Designing a nanobody against the toxin RelE

A lone tryptophan sits among leucines and a phenylalanine on one face of the addiction module toxin RelE. This hydrophobic patch, where helices meet a strand bearing a glutamate, is the site for our nanobody. Every structure and binding effect described here is predicted by computation, not measured.

Target sequence: MIYELAFDHRALKEWQKLGHTVREQFKKKLSERLINPRVPAAKLHGHTDRYKIKLRASGYRLVYQVIDEKVVLLVISVGKREGSDVYHMADTR

Starting nanobody: QLQLVESGGGLVQAGGSMRLSCAASRNTARLPMGWHRQAPGKQRELVAKIRREGTDYADSVKGRFTISRDNTKNTVYLQMNSLKVEDTAVYYCAAMVYAIDLDYWGQGTQVTVSS

The two are predicted to dock like this:
């Protein structure tokens, strides 16, 4: 089952501000996660259904939530890891 | 991994009909699906797309081509009628994620229309 991709409206704005190279790297990772969204190594601690994608070279992170009932992968936040801002933004959403 | 496998291509006389199939290795019922084609020396172009809300066609094929899907078989079809020599191309199946401009592609099937 391939998951539908959706964005929190704030995350969509963050996605649209990404540079081309970073966006293309996330697209490659998302293409894999839409097929198999629950990756144990990427699971956020303290969350049942939230996962991360890391781009180590650029320091960007993407947080998504898996909604099995709707077969949706929801992007919660996108940003640089600096100061844990991307994770803090995800927690408020 | 998503695999899209096209079949049904081949040689057909102008005015003839042909049906292409695209089998998906995963359930794709929730994704927009489409057929694109690429003639030699030309850029790939959208031919038809199907989503839950409906279907869309390129002007050059309207009234001649019909896209459909069978959700029980994870298969998308392109019925091509009244074929013309200019329909000669490699036809590709795609599953599309428009929000991020991401497509999953098949390897293509050749359609050759002879006069």
């Amino acid at each position: 089952m391939i998951y539908e991709l959706a964005f929190d409206h704030r995350a969509l704005k963050e996605w649209q501000k990404l540079g081309h190279t970073v966006r293309e790297q996330f697209k490659k990772k998302l293409s894999e996660r839409l097929i198999n969204p629950r990756v144990p190594a990427a699971k956020l601690h303290g969350h049942t259904d939230r996962y991360k994608i890391k781009l180590r070279a650029s320091g960007y992170r993407l947080v998504y939530q898996v909604i099995d009932e709707k077969v949706v992968l929801l992007v919660i936040s996108v940003g640089k890891r600096e100061g844990s801002d991307v994770y803090h933004m995800a927690d408020t959403r | 991994q998503l695999q899209l496998v096209e079949s049904g291509g081949g040689l057909v006389q102008a005015g003839g009909s042909m049906r292409l199939s695209c089998a998906a290795s995963r359930n794709t019922a929730r994704l927009p699906m489409g057929w694109h084609r690429q003639a030699p020396g030309k850029q790939r172009e959208l031919v038809a797309k199907i989503r839950r809300e409906g279907t869309d066609y390129a002007d050059s094929v309207k009234g001649r081509f019909t896209i459909s899907r069978d959700n029980t078989k994870n298969t998308v079809y392109l019925q091509m009628n009244s074929l013309k020599v200019e329909d000669t191309a490699v036809y590709y199946c795609a599953a599309m994620v428009y929000a991020i401009d991401l497509d999953y592609w098949g390897q293509g099937t050749q359609v050759t229309v002879s006069s």

Numbering is sequential along each chain, with no antibody scheme. At the start, binder I100 in the CDR3 loop rests against target L5, F7, W15, K27 and L30. In CDR1, binder N27 forms a backbone hydrogen bond with target I2, while binder R30 and, from CDR2, R52 form salt bridges with target E4. All substitutions are in the binder and are made on the parent sequence, the best design so far.

We begin with R52H/V97M/D101N, which is expected to hurt. In the parent, R52 pairs with target E4, V97 touches target L5, and D101 has a backbone hydrogen bond to target K27. The variant cannot be placed reliably, so lost charge at 52 is only one possible cause.

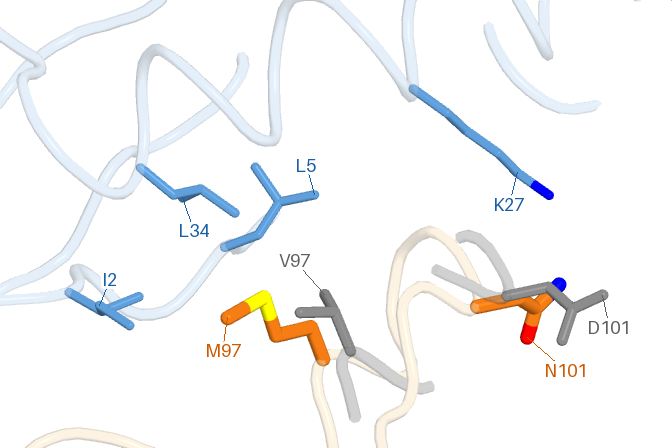
V97M/D101N near target I2, L5, K27 and L34, with old side chains gray, new ones orange and target residues blue. Each close-up shows one of several predicted models, with close polar atoms joined by dashes; the text counts only contacts that most of the models share.

E53G is expected to make little difference. Neither residue at this CDR2 position keeps contact with the target, and the parent stays.

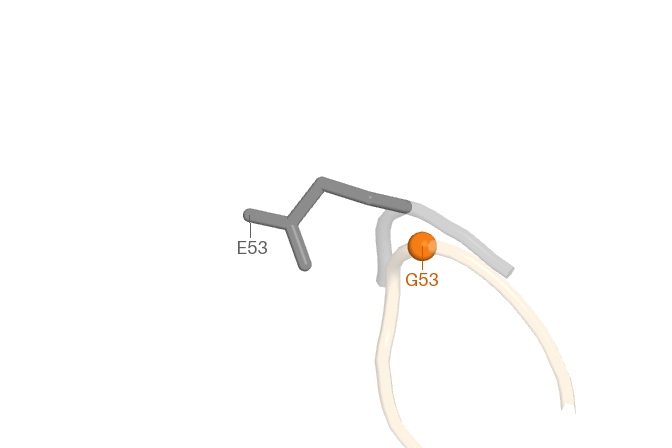
E53G, with no target residue close enough to draw.

With R30A, the nanobody is more likely to bind, by the model. Alanine gives up the salt bridge to target E4 and a hydrogen bond to the target K70 backbone, keeping only contact with target V71. Binder R52 now bonds to the backbones of target K70 and V71, and binder L31 reaches E4, although binder Y104 loosens from target S31. A small residue may let its neighbors settle better. This becomes the parent sequence.

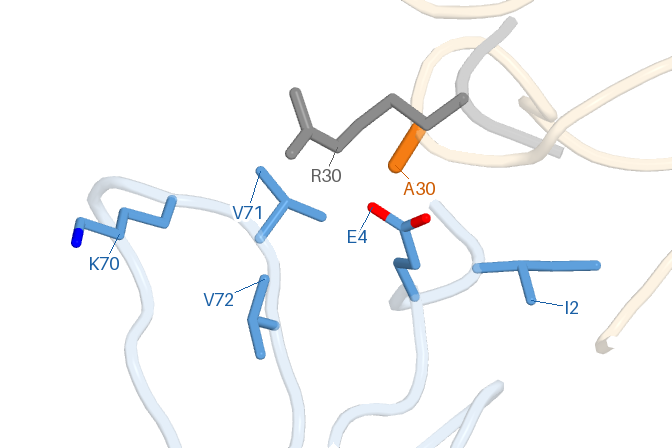
R30A near target I2, E4, K70 and V71.

Y104H is expected to hurt badly. This CDR3 tyrosine only grazes target S31, yet histidine leaves the binding arrangement uncertain. So faint a contact does not explain the loss.

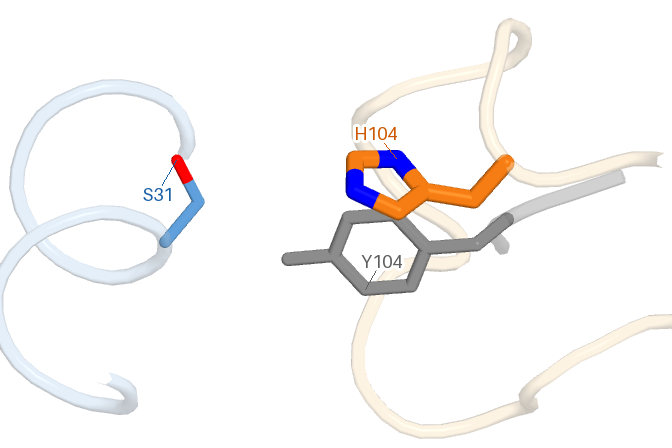
Y104H, laid onto the parent's pose, beside target S31.

The pair G54I/V97I is expected to help and is carried forward. Position 54 in CDR2 has no steady contact either way, while 97 keeps target L5 and loses target L34. Elsewhere, binder R51 gains a salt bridge to target E4, as binder L31 leaves E4 and R52 loses its bond to target V71. The new bridge may account for the gain, but neither substitution can be credited alone.

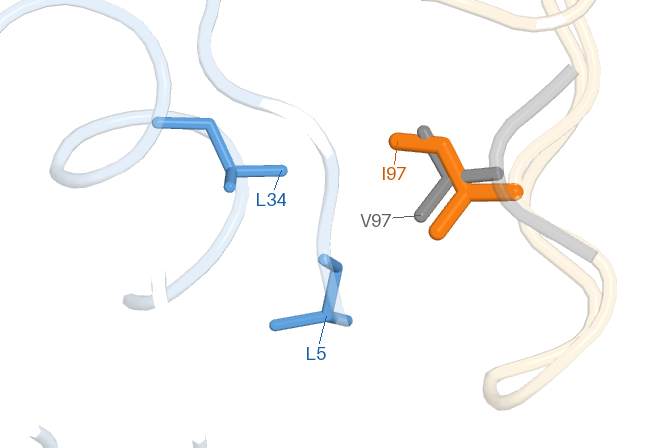
V97I beside target L5 and L34.

A99I makes binding far less likely, by the model. Alanine in CDR3 touches target F7, and with isoleucine no dependable pose emerges. Perhaps the larger side chain cannot be accommodated in this particular parent.

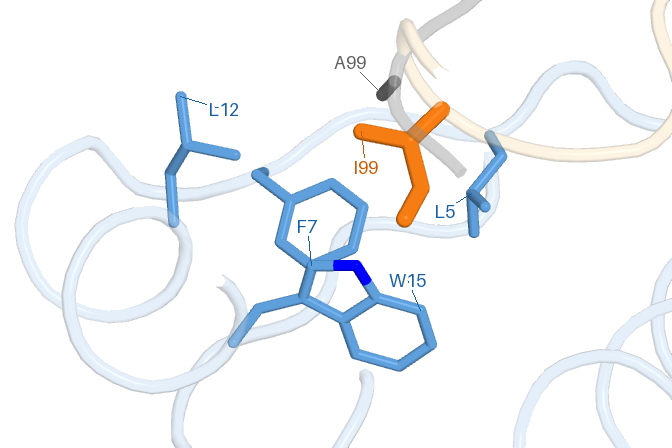
A99I near target L5, F7, L12 and W15.

R51H/Y104L leaves predicted binding about the same and is not kept. Histidine replaces the salt bridge to target E4 with a hydrogen bond, leucine loses the faint touch on target S31, and binder D101 loses its bond to target K27. A neutral polar partner for E4 seems tolerable in this combination.

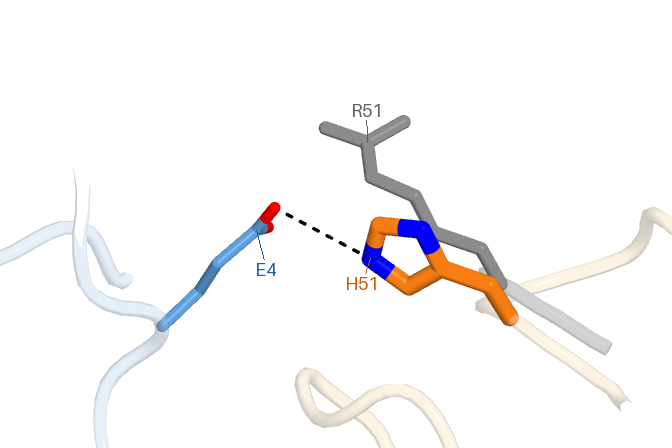
R51H beside target E4.

L31N/I100V/L102Y is expected to hurt greatly. The parent sets L31 against target I2, I100 in the tryptophan patch, and L102 against target K27 and S31. Added polarity, a shorter side chain or a bulky ring could each spoil this packing, but the variant gives no reliable structure to inspect.

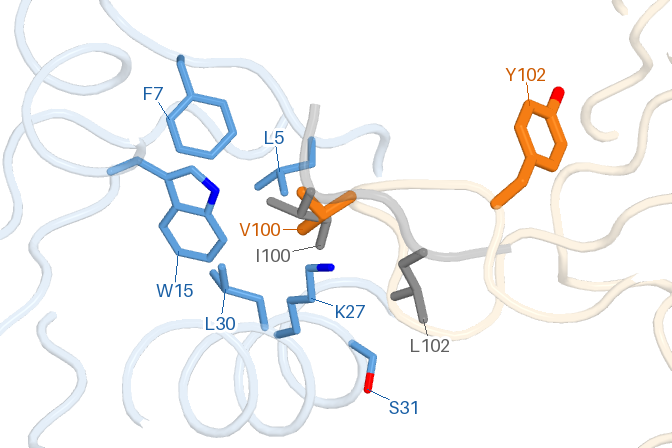
I100V/L102Y near target F7, W15, K27, L30 and S31.

By the model, A30K is much less likely to bind. Lysine restores the contacts arginine had with target E4 and K70. However, binder R52 loses its bond to K70, and binder A99 and I100 lose target F7 and L30, respectively. Together with R30A, this suggests that a long cation here costs more elsewhere than its salt bridge returns.

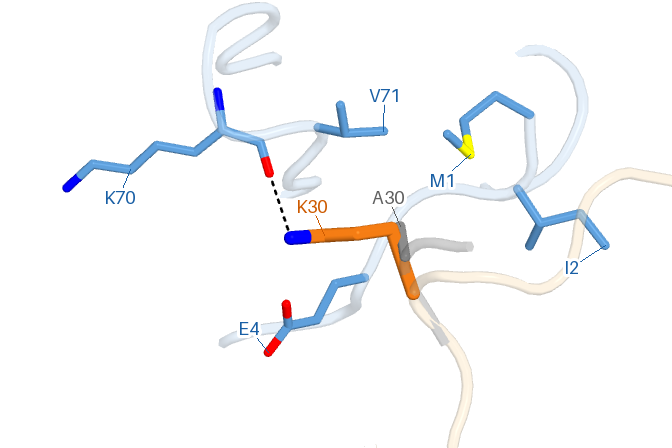
A30K near target E4, K70 and V71.

A30S/R52K is expected to hurt severely, and its placement is unresolved. Serine adds a hydroxyl where alanine meets the nonpolar target V71. Lysine has fewer hydrogen bond donors than arginine and may fail to hold both target E4 and the K70 backbone. Either could be responsible.

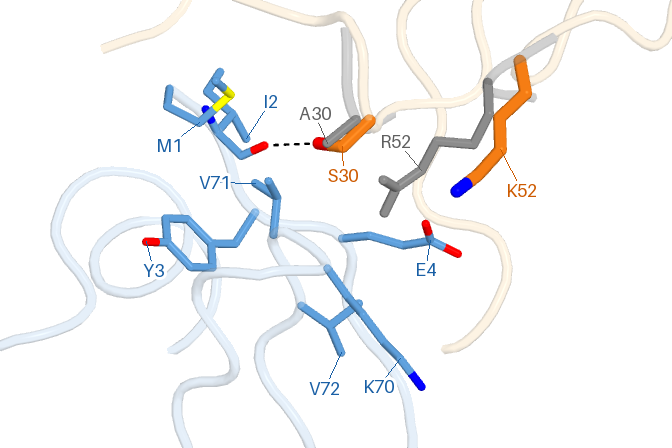
A30S/R52K near target E4, K70 and V71.

L31V/P32A/A99I is far more likely to bind, by the model, and becomes the parent sequence. I99 reaches target L5 and L12 as well as F7, covering more of the hydrophobic patch. In CDR1, V31 keeps target I2 and adds E4, while A32 loses proline's slight touch on E4. Binder T28 and Y104 gain target I2, and I97 regains target L34; binder L2 and R26 release I2, and R26 also loosens from target I35.

Recall that A99I alone was expected to hurt badly. The CDR1 substitutions may let the nanobody sit so that isoleucine fits. A substitution's value depends on the sequence around it.

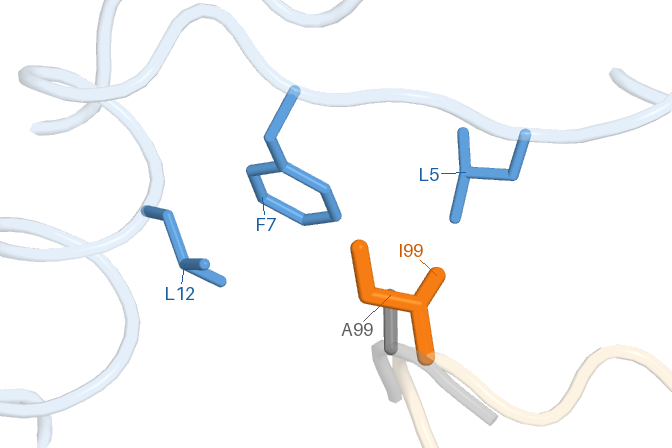
A99I among target L5, F7 and L12.

For N27I/I97Y/L102Y, the model makes binding much less likely. In the parent, N27 touches target M1 and pairs with the I2 backbone, I97 meets target L5 and L34, and L102 meets target S31. The new rings may crowd the interface, though without a trustworthy pose this is conjecture.

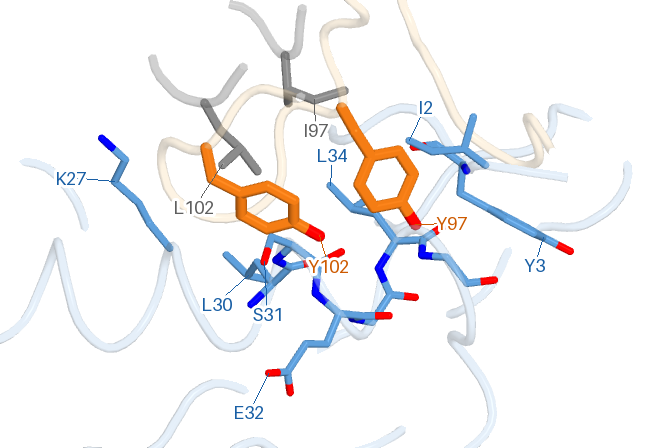
I97Y/L102Y, laid onto the parent's pose, near target K27, S31, L34 and I35.

R26S/R51P/Y104P is expected to hurt greatly and yields no settled complex. R26 is marginal, but R51 pairs with target E4, and Y104 now lies against target I2 and S31 and bonds to the S31 backbone. Prolines remove both side chains and may also distort the binder's backbone.

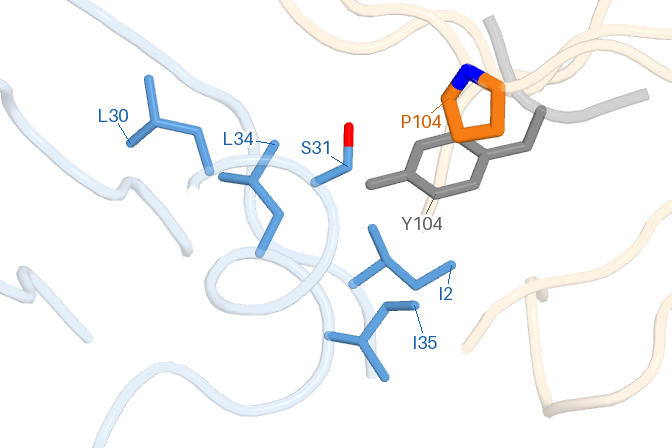
Y104P near target I2, S31, L34 and I35.

Y104H, tried on the present parent, is again expected to hurt badly. Histidine merely brushes target S31, losing the hydrogen bond and the contact with target I2. Binder T28, V31 and I100 also lose target I2, E4 and L30, respectively. Tyrosine's larger ring and hydroxyl may steady the wider interface.

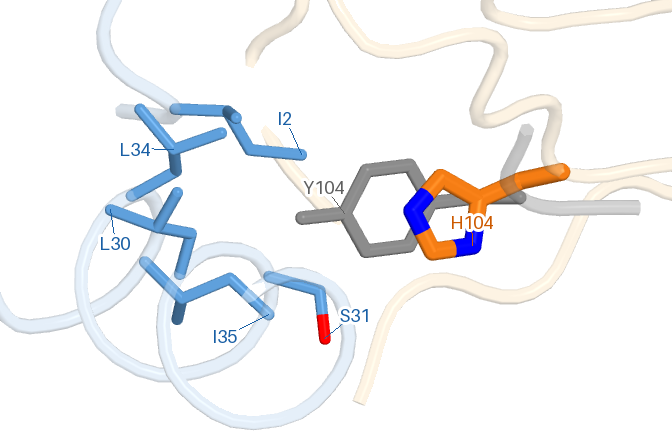
Y104H near target I2, S31, L34 and I35.

The design V31A/I99L/Y104H is far less likely to bind, by the model, and cannot be positioned with confidence. It trims the side chain touching target I2 and E4 and reshapes the one on target L5, F7 and L12. Since Y104H alone is so costly, we learn little about the other two.

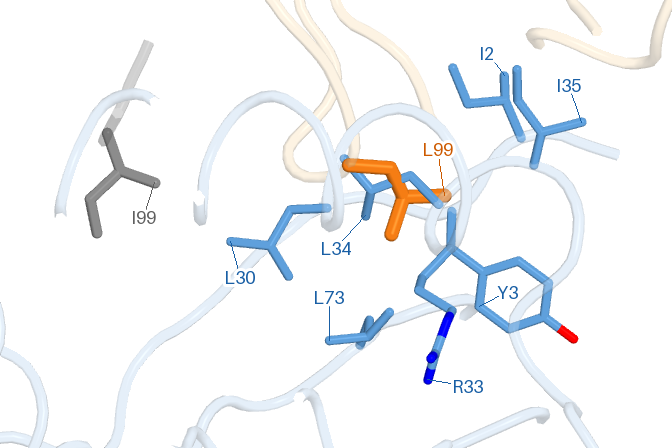
I99L, laid onto the parent's pose, with target I2, Y3, L30, L34 and I35.

R52K/I100T/Y104N is expected to hurt severely. R52 by now only skims target K70, so likelier causes are the polar threonine in the tryptophan patch and the loss of the ring at 104. No reliable pose is available to separate them.

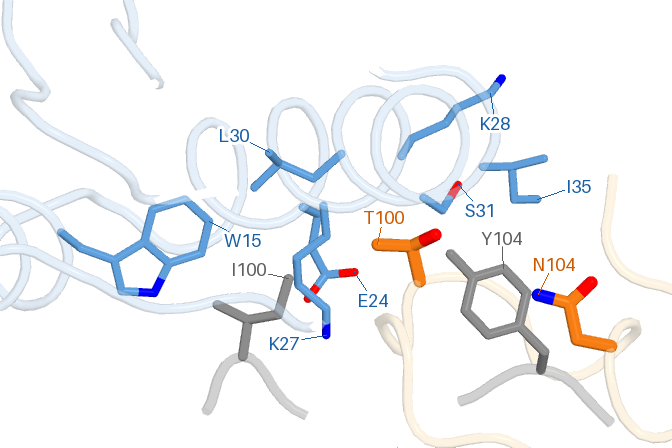
I100T/Y104N, laid onto the parent's pose, near target W15, K27, L30 and S31.

D103H is expected to help, and it joins the parent sequence. Neither residue at this CDR3 position holds a target contact, but neighboring Y104 gains one with target I35. The benefit is presumably indirect.

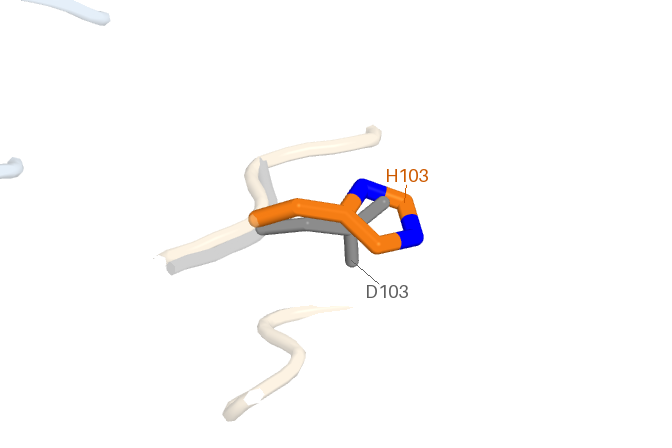
D103H, with no target residue close enough to draw.

With I99R/L102A/Y104K, binding becomes far less likely, by the model, and the pose is uncertain. Charged side chains replace those covering target L5, F7 and L12 and target I2 and I35, while alanine shortens the reach toward target S31. Burying charge against nonpolar surfaces is costly, which plausibly contributes.

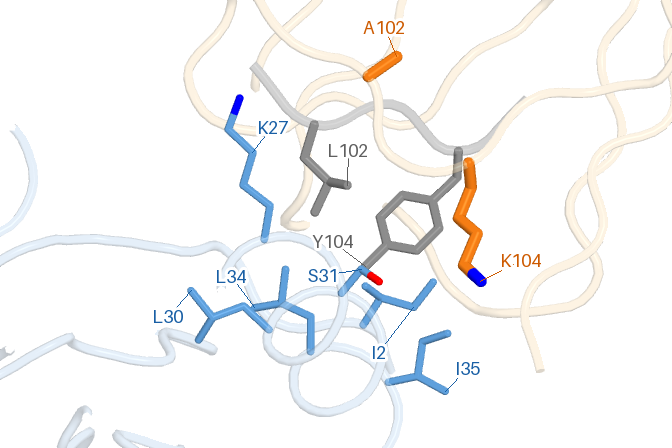
L102A/Y104K near target I2, K27, S31 and I35.

R26V is expected neither to help nor to hurt appreciably. Arginine in CDR1 grazes target M1, I35 and N36, whereas valine rests on target M1 and I2. The closer packing brings no clear gain, and the parent stays.

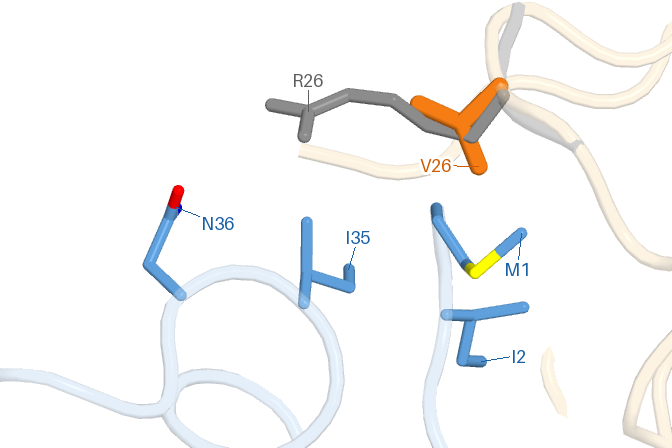
R26V near target M1, I2, I35 and N36.

The best design overall carries R30A/L31V/P32A/G54I/V97I/A99I/D103H. By the model it is far more likely to bind than the starting nanobody, and its interface is predicted with confidence.

Final sequence: QLQLVESGGGLVQAGGSMRLSCAASRNTAAVAMGWHRQAPGKQRELVAKIRREITDYADSVKGRFTISRDNTKNTVYLQMNSLKVEDTAVYYCAAMIYIIDLHYWGQGTQVTVSS

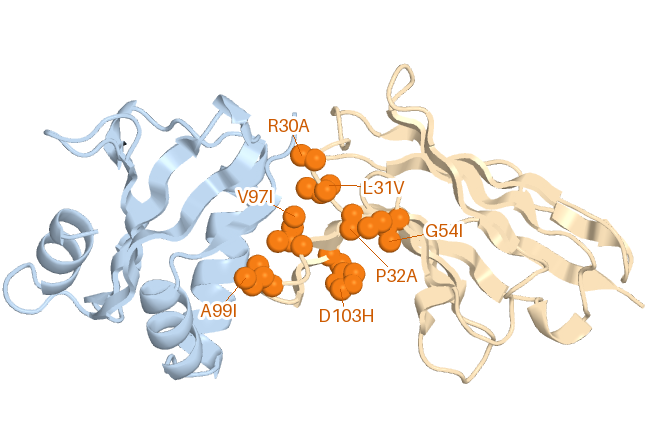
The final complex, with the target pale blue, the binder pale orange and side chains that differ from the start as orange spheres.

The predictions favor a binder that covers the target's hydrophobic face with branched aliphatic CDR3 residues: I100 at target W15 and its neighbors, I97 on target L5 and L34, and I99 on target L5, F7 and L12. That last isoleucine is favored only alongside V31 and A32 in CDR1. They also favor tyrosine at binder 104, spanning target I2, S31 and I35, with histidine over aspartate beside it at 103. Along the target's first strand, the preferred design keeps the backbone bond from binder N27, a small alanine at 30, and a polar partner for target E4 such as R51.

The things to avoid are a long cation at binder 30, histidine at 104, and combinations that put polar, charged or bulky aromatic side chains in place of the aliphatic contacts. An extra salt bridge is not expected to help if it displaces the packing around it.